# Side-chain edits to a minibinder against lysozyme

Lysozyme target: MSIKNFFDAARQIAGGKLTQAQVDDLNKVIDRLSPSGMTTSDTGINLISTFEGTRLTAYDDGVGVWTIGIGTTIYPNGTKVKKGDTCTSEQAKTYFKHDLVKFENVVNESVKVPLSQNQFDALVSLTYNIGSGAFKNSTLLKLLNNGDYQGAADQFPAWKKAGGRVLEGLVKRRAAERSLFLKK

Starting 66-residue binder: EDEKNYVRISVEEVREFVANFTPEEKEQLREGYEEAAKISYPPGSRLFPKELVKELAKKHGLDYDV

Predicted complex (target, then binder):
Amino acid sequence: MSIKNFFDAARQIAGGKLTQAQVDDLNKVIDRLSPSGMTTSDTGINLISTFEGTRLTAYDDGVGVWTIGIGTTIYPNGTKVKKGDTCTSEQAKTYFKHDLVKFENVVNESVKVPLSQNQFDALVSLTYNIGSGAFKNSTLLKLLNNGDYQGAADQFPAWKKAGGRVLEGLVKRRAAERSLFLKK
Amino acid sequence: EDEKNYVRISVEEVREFVANFTPEEKEQLREGYEEAAKISYPPGSRLFPKELVKELAKKHGLDYDV
């Protein structure tokens, strides 16, 4: 990625000039996109979509929150999903990649040891499902940051409950995530 | 941080949870979701106010433990 091209595009959108505050914000975006930050591969996207499902026509989640693709409720442009909206499979993946950024950031910032792409994808999948706070405070993360990759892998089954009940779907999901984490 | 005040329910579980709720009760949950979404949101599940979920679960005799 050319930093010049990134700023040229931003100037075009902003009408030709950037304020110092805009430049500062864009530099923060560049820092977050640095090569030290990993992103989720198609393997990880496919894993998560297997369990979340993919729907190409917007649906009501049961309480009037319209949802499309792989769980998208707000498009990358900030507008809400509405009744009647449709998307392609490619669009669903694009929206989902945007939705994943904050979970990717959590994994990138929290893990202090090297990760393979498979390990990263598995951790993003877990963090997406259990939430950033649960991941940051997990025994899994503590073991991983001490270099205990197998111990970390053995922690995936810890999150098999929702609402105090063991859910078969979560048991299967954790097993698939653990298998990916251990794959070479 | 914010998870202490909210319950996470997967989209699949949401439909079953609200199956017998009134339109007003569903609207309360939707409003609670929109407040939670301003703070933190995993797109594949819903964060609802913990107290609201407990109240509605009791009212409808649901065995939902948070």

The site combined a stretch of target loop from Tyr59 to Lys80, helical residues including Glu52, Asp99, Lys102, Phe103 and Tyr128, and another loop around Gly163. The binder met it with two helices, short strands and loops.

All structures and binding changes here were computed, and none was confirmed by measurement. Each mutant was built from, and compared with, the best design so far, called the template.

## Arginine 46 to aspartate

Binder Arg46, on the second strand, lay against target Asp61, formed a salt bridge with it and hydrogen-bonded to Thr67. Versus the template, the mutant was predicted to be the weaker binder, and it was dropped. It had no reliable pose, but putting an acid beside Asp61 plausibly turned attraction into repulsion.

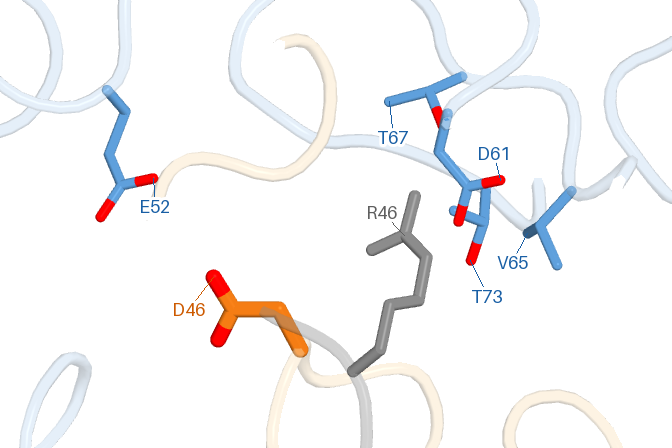
Arginine 46 to aspartate, overlaid on the template's pose near Asp61 and Thr67, with the old side chain gray, the new one orange and target residues blue. The close-ups each come from a single predicted structure, whose polar contacts are dashed; some don't hold up in repeat predictions, and the text doesn't count them.

## Serine 45 to threonine

Binder Ser45, on the same strand, had no consistent target contact. The computed verdict was beneficial, and the mutant became the template. Thr45 rested against target Phe103, suggesting that its extra methyl group reached nonpolar surface that serine missed.

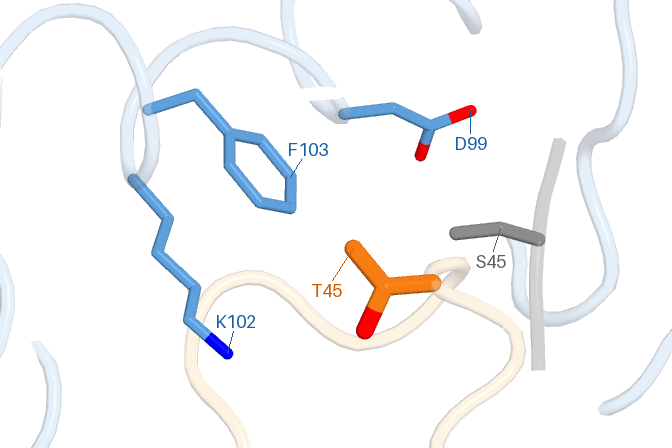
Serine 45 to threonine near target Asp99, Lys102 and Phe103, with the old binder overlaid on the new pose.

## Proline 42 to asparagine

Binder Pro42, in a loop, contacted target His98, Asp99, Val101 and Lys102. Predicted affinity after the edit stood above the template's, and Asn42 was kept. It hydrogen-bonded to target Lys102, and the pose shifted. Binder Arg8 traded a salt bridge with target Glu52 for contacts with Ile130, binder Glu13 reached target Leu167, and binder Glu3 left Lys102. The gain may have owed as much to this reseating as to the new bond.

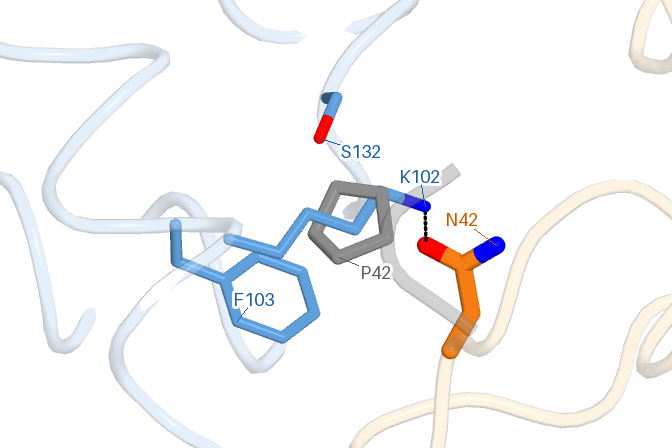
Proline 42 to asparagine near target Lys102 and Phe103, with the old binder overlaid on the new pose.

## Arginine 8 to leucine

Binder Arg8, on the first strand, now lay against target Ile130 and hydrogen-bonded to its backbone. Carrying leucine, the binder was predicted to be weaker, so arginine stayed. Leu8 only grazed target Ile130 and Gly131, apparently lacking both the reach and the hydrogen-bond donor.

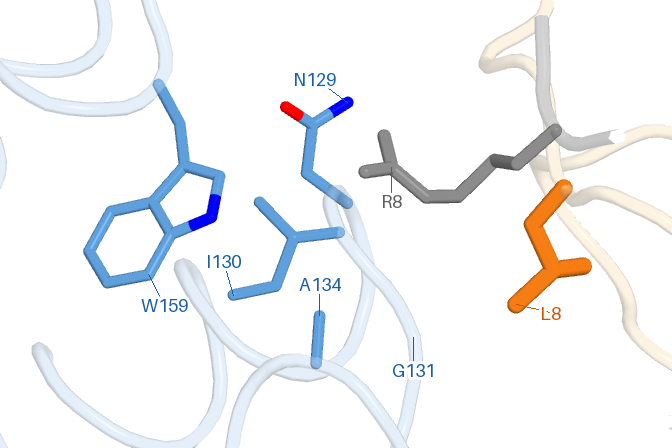
Arginine 8 to leucine beside target Asn129, Ile130 and Gly131.

## Asparagine 42 to aspartate

Binder Asn42 held its hydrogen bond to target Lys102. The mutant's modelled affinity was lower than the template's, and the edit was discarded. Yet Asp42 formed a salt bridge with Lys102 and touched target Phe103, so the contacts did not explain the loss. The cost of shedding water from a charge was one possibility.

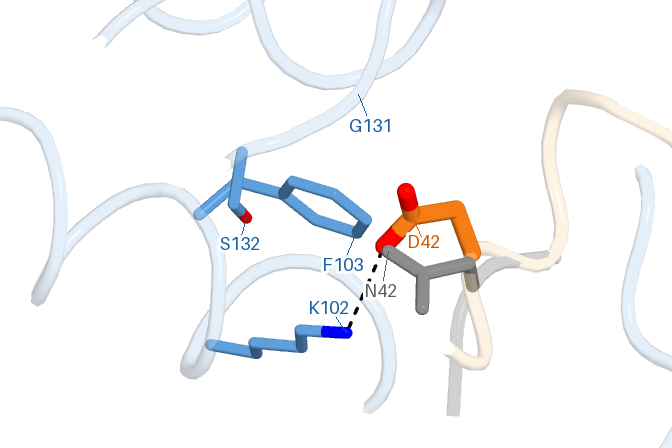
Asparagine 42 to aspartate beside target Lys102 and Phe103.

## Glutamate 12 to isoleucine and glutamate 34 to aspartate

Binder Glu12, on the first helix, sat near the like charge of target Glu52, hydrogen-bonded to Asn129 and paired with Arg173. Binder Glu34, on the second helix, formed a salt bridge with target Lys80. Versus the template, this mutant was predicted to be much the weaker binder and was dropped. Ile12 merely brushed target Phe51 and Glu52, while the shorter Asp34 held no lasting contact. Losing both salt bridges probably mattered, but the edits' shares could not be separated.

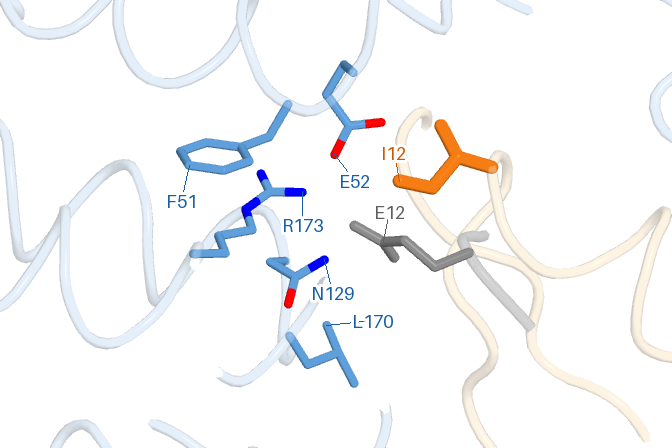
Glutamate 12 to isoleucine among target Phe51, Glu52, Asn129 and Arg173.

## Serine 10 to proline and alanine 37 to leucine

Binder Ser10, on the first strand, contacted target Leu170, and binder Ala37, on the second helix, scarcely reached target Ile74. The computed verdict was beneficial, and both edits entered the template. Pro10 kept the Leu170 contact, while Leu37 settled against Ile74. Fuller nonpolar packing or a stiffer backbone could have helped; neither edit was tested alone.

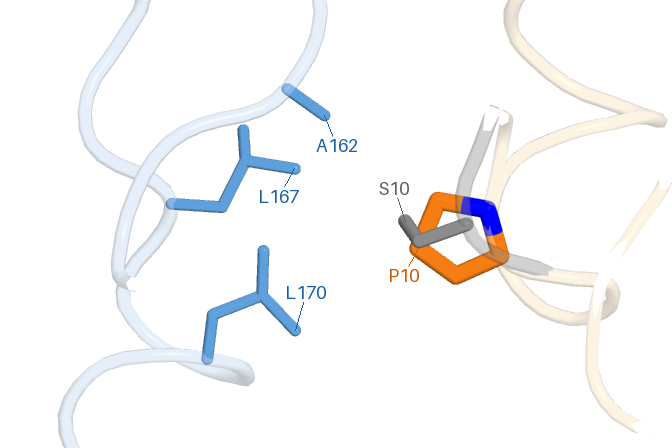
Serine 10 to proline near target Ala162, Leu167 and Leu170.

## Arginine 30 to aspartate and tyrosine 41 to glycine

Binder Arg30, on the second helix, lay against target Val63 and Gly64. The binder's loop residue Tyr41 contacted target Ile74 and Asp99 and hydrogen-bonded to Asp99 and the backbones of Thr73 and Ile74, while its own backbone bonded to Lys102. Predicted affinity stood far below the template's, and neither edit was kept. No dependable pose emerged. Removing the tyrosine ring was a likely cause, though Asp30 may have contributed.

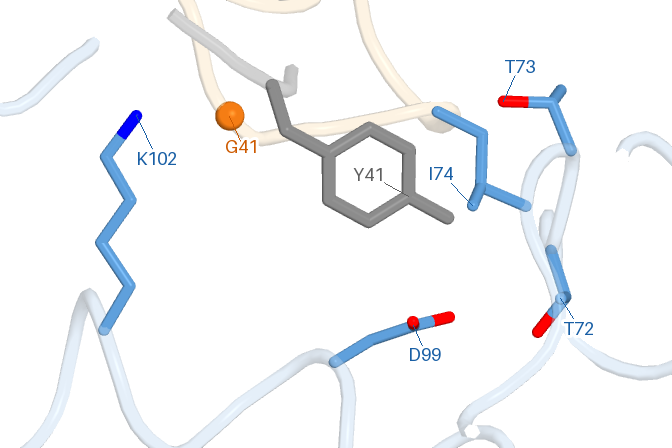
Tyrosine 41 to glycine, overlaid on the template's pose near target Thr73, Ile74, Asp99 and Lys102.

## Glutamate 12 to glutamine

In this template, binder Glu12 sat close to target Glu52 with no steady bonding partner. Carrying glutamine, the binder was predicted to be stronger, and it became the template. Gln12 hydrogen-bonded to Glu52. The amide probably relieved repulsion while supplying a donor, which the earlier isoleucine could not offer.

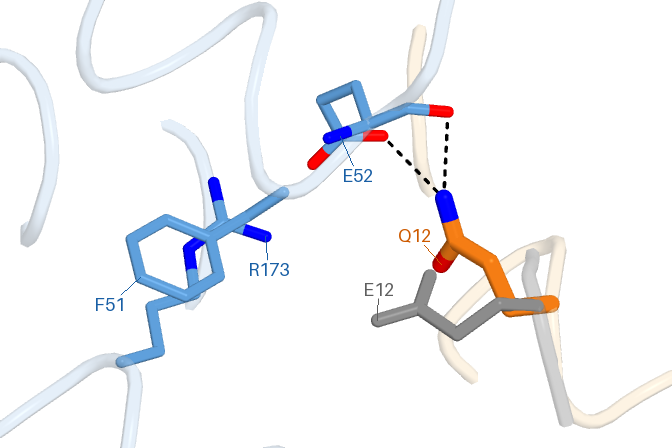
Glutamate 12 to glutamine near target Phe51, Glu52 and Arg173.

## Arginine 8 to glutamine

Binder Arg8 still touched target Ile130 and bonded to its backbone. The mutant's modelled affinity was lower, and the template stood. Gln8 only skimmed target Ile130, Gly131 and Ser132. Taken with the leucine mutant, this suggested that arginine's length or charge mattered beyond simple polarity.

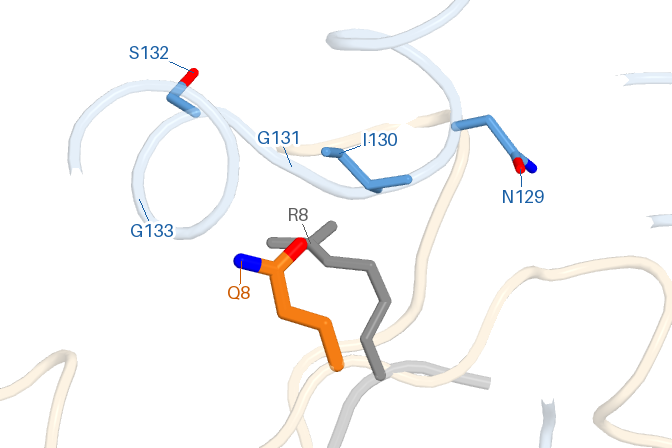
Arginine 8 to glutamine beside target Ile130, Gly131 and Ser132.

## Arginine 46 to aspartate in the updated template

Binder Arg46 retained its bonds to target Asp61 and Thr67 and now also touched Val65. Versus the template, the mutant was predicted to bind far more weakly and was dropped. Asp46 still contacted Val65 but placed its charge near Asp61, supporting the repulsion inferred earlier. Binder Arg8 also lost target Ile130.

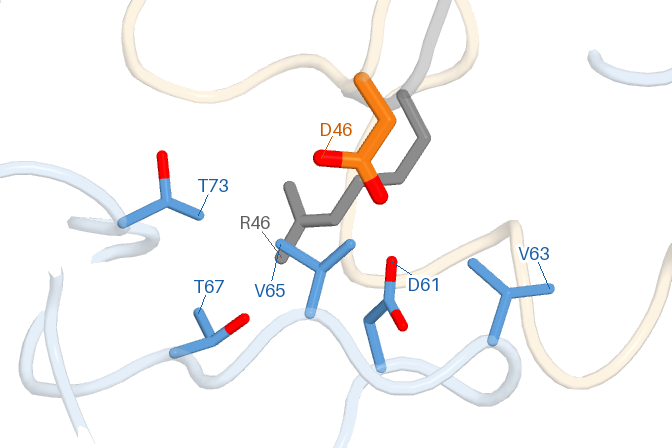
Arginine 46 to aspartate near target Asp61, Val65 and Thr67.

## Proline 43 to arginine

Binder Pro43, in the loop, nestled against target Asp99, Phe103 and Tyr128. The computed verdict was strongly detrimental, so proline stayed. Arg43 kept those contacts and added a salt bridge with Asp99, but binder Tyr41 lost its hold on target Thr73 and Ile74. The larger, flexible residue seemed to disturb its neighbour's seating.

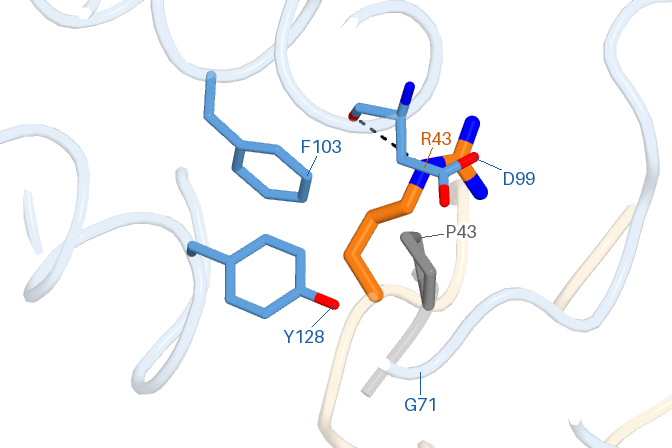
Proline 43 to arginine among target Asp99, Phe103 and Tyr128.

## Tyrosine 41 to phenylalanine

Binder Tyr41 hydrogen-bonded to target Thr73, Ile74, Asp99 and Lys102 and lay against Ile74 and Asp99. Predicted affinity after the edit stood far below the template's, and tyrosine was retained. Phe41 kept only the Ile74 packing and the backbone bond to Lys102, and binder Gln12, Tyr33 and Leu37 lost contacts too. Since only the hydroxyl was removed, that group appeared to anchor the region.

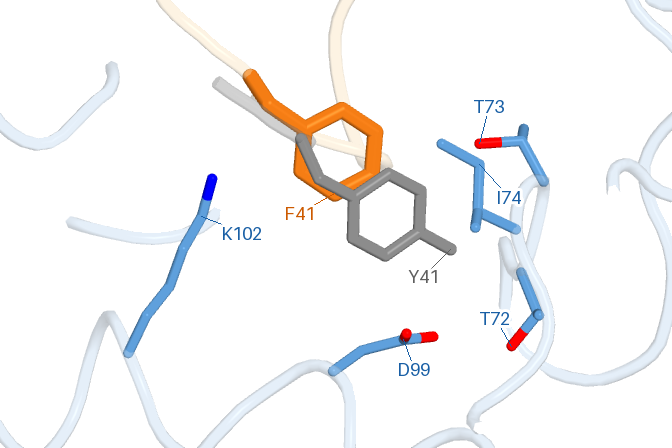
Tyrosine 41 to phenylalanine near target Thr73, Ile74, Asp99 and Lys102.

## Valine 18 to asparagine and proline 43 to valine

Binder Val18, on the first helix, contacted target Val63, while binder Pro43 met target Asp99, Phe103 and Tyr128. Carrying both edits, the binder was predicted to be much weaker, and they were discarded. Its pose was uncertain. Either a polar group against Val63 or the loss of proline's compact, rigid ring could have been responsible.

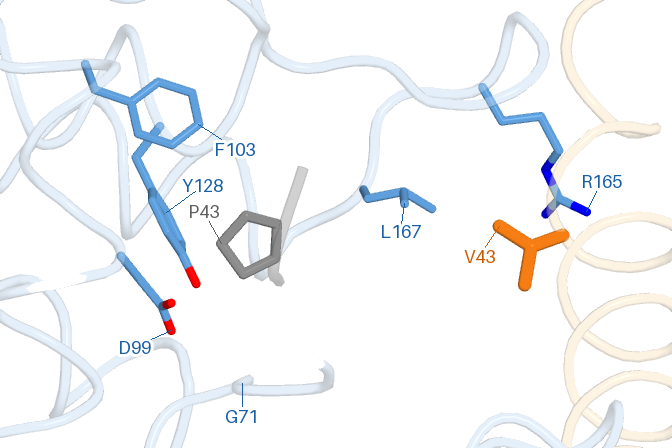
Proline 43 to valine, overlaid on the template's pose near target Asp99, Phe103 and Tyr128.

## Arginine 46 to asparagine

Binder Arg46 spanned target Asp61, Val65 and Thr67. The mutant's modelled affinity was far lower, and arginine stayed. Asn46 managed only a hydrogen bond to Asp61, while binder Arg8, Gln12 and Glu13 lost contacts. Repulsion was therefore unlikely to be the whole story with aspartate: the position seemed to need arginine's charge and reach.

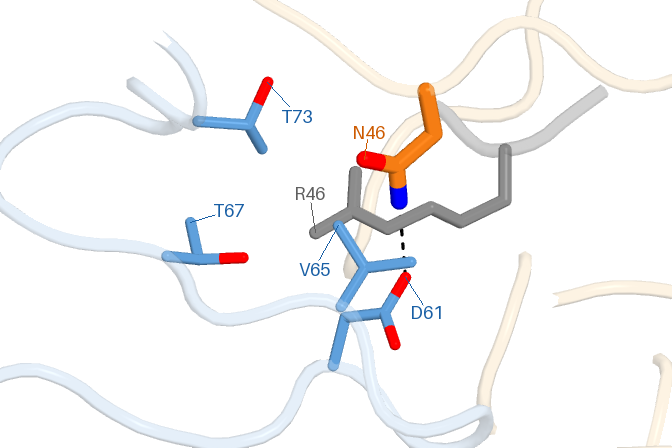
Arginine 46 to asparagine near target Asp61, Val65 and Thr67.

## Glycine 44 to alanine

Binder Gly44, in the loop, made a backbone hydrogen bond to target Tyr128. Versus the template, the mutant was predicted to be a far weaker binder and was set aside. Ala44 pressed against Tyr128 without that bond, the pose shifted, and binder Arg8 left target Ile130. Even a methyl group may have crowded the site or strained the turn.

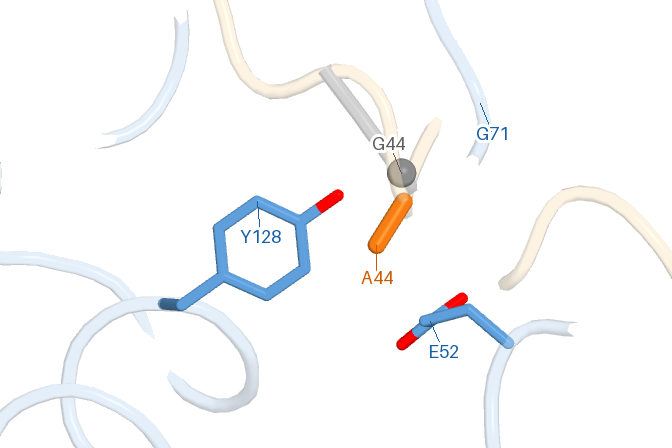
Glycine 44 to alanine near target Glu52, Gly71 and Tyr128.

## Valine 14 to lysine

Binder Val14, on the first helix, rested on target Val63. The computed verdict was strongly detrimental, and valine was kept. Lys14 touched Val63 and formed a salt bridge with target Asp61, but binder Gln12 and Tyr41 lost hydrogen bonds. A long, charged side chain probably fitted this nonpolar cluster poorly.

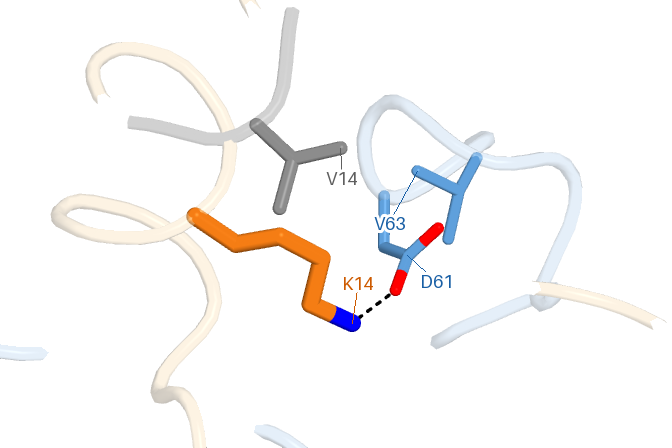
Valine 14 to lysine beside target Asp61 and Val63.

## Leucine 29 to methionine

Binder Leu29, on the second helix, also contacted target Val63. Predicted affinity after the edit stood far below the template's, so leucine remained. With no trustworthy pose, contacts could not explain so large a loss from a conservative edit. Leucine's branched shape may have supported the packing around Val63 or the binder's own fold.

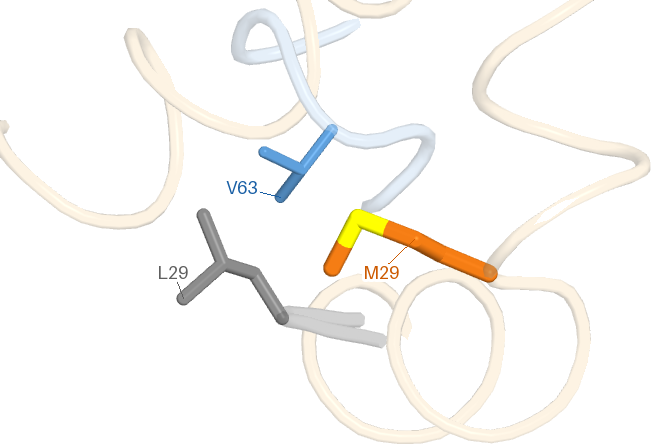
Leucine 29 to methionine, overlaid on the template's pose beside target Val63.

## The final design and what the site favored

The best design was the glutamine 12 mutant, which also carried Pro10, Leu37, Asn42 and Thr45. It was predicted to bind far better than the start, with a confidently modelled interface.

Final binder: EDEKNYVRIPVQEVREFVANFTPEEKEQLREGYEEALKISYNPGTRLFPKELVKELAKKHGLDYDV

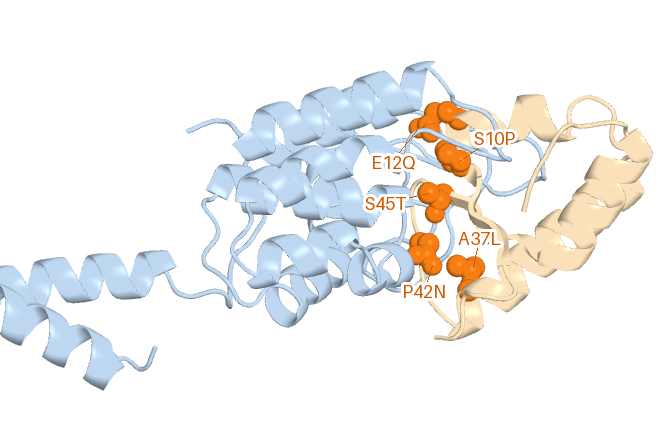
The whole final complex, with the target pale blue, the binder pale orange and side chains that differ from the start as orange spheres.

The predictions favored a nonpolar cluster around target Val63, including binder Val14, Val18, Leu29 and Phe48, with a long, positive Arg46 alongside for target Asp61 and Thr67. In the binder's loop they favored Tyr41 with its hydroxyl, a neutral amide at 42 for target Lys102, compact Pro43, and Gly44 against target Tyr128. Threonine helped at 45, although its Phe103 contact was not a steady feature of the final model.

Elsewhere, they favored binder Arg8 reaching target Ile130 and a neutral donor at 12 facing target Glu52. Pro10 and Leu37 were supported only as a pair. Binder Tyr33 and Glu34 bonded to target Thr73 and Lys80, but neither was edited alone.

The predictions argued against acids facing target Glu52 or Asp61, shorter side chains at binder positions 8 and 46, added bulk at 43 or 44, and reshaping the Val63 cluster. A new salt bridge was no guarantee: those formed at positions 14, 42 and 43 all came with weaker predicted binding.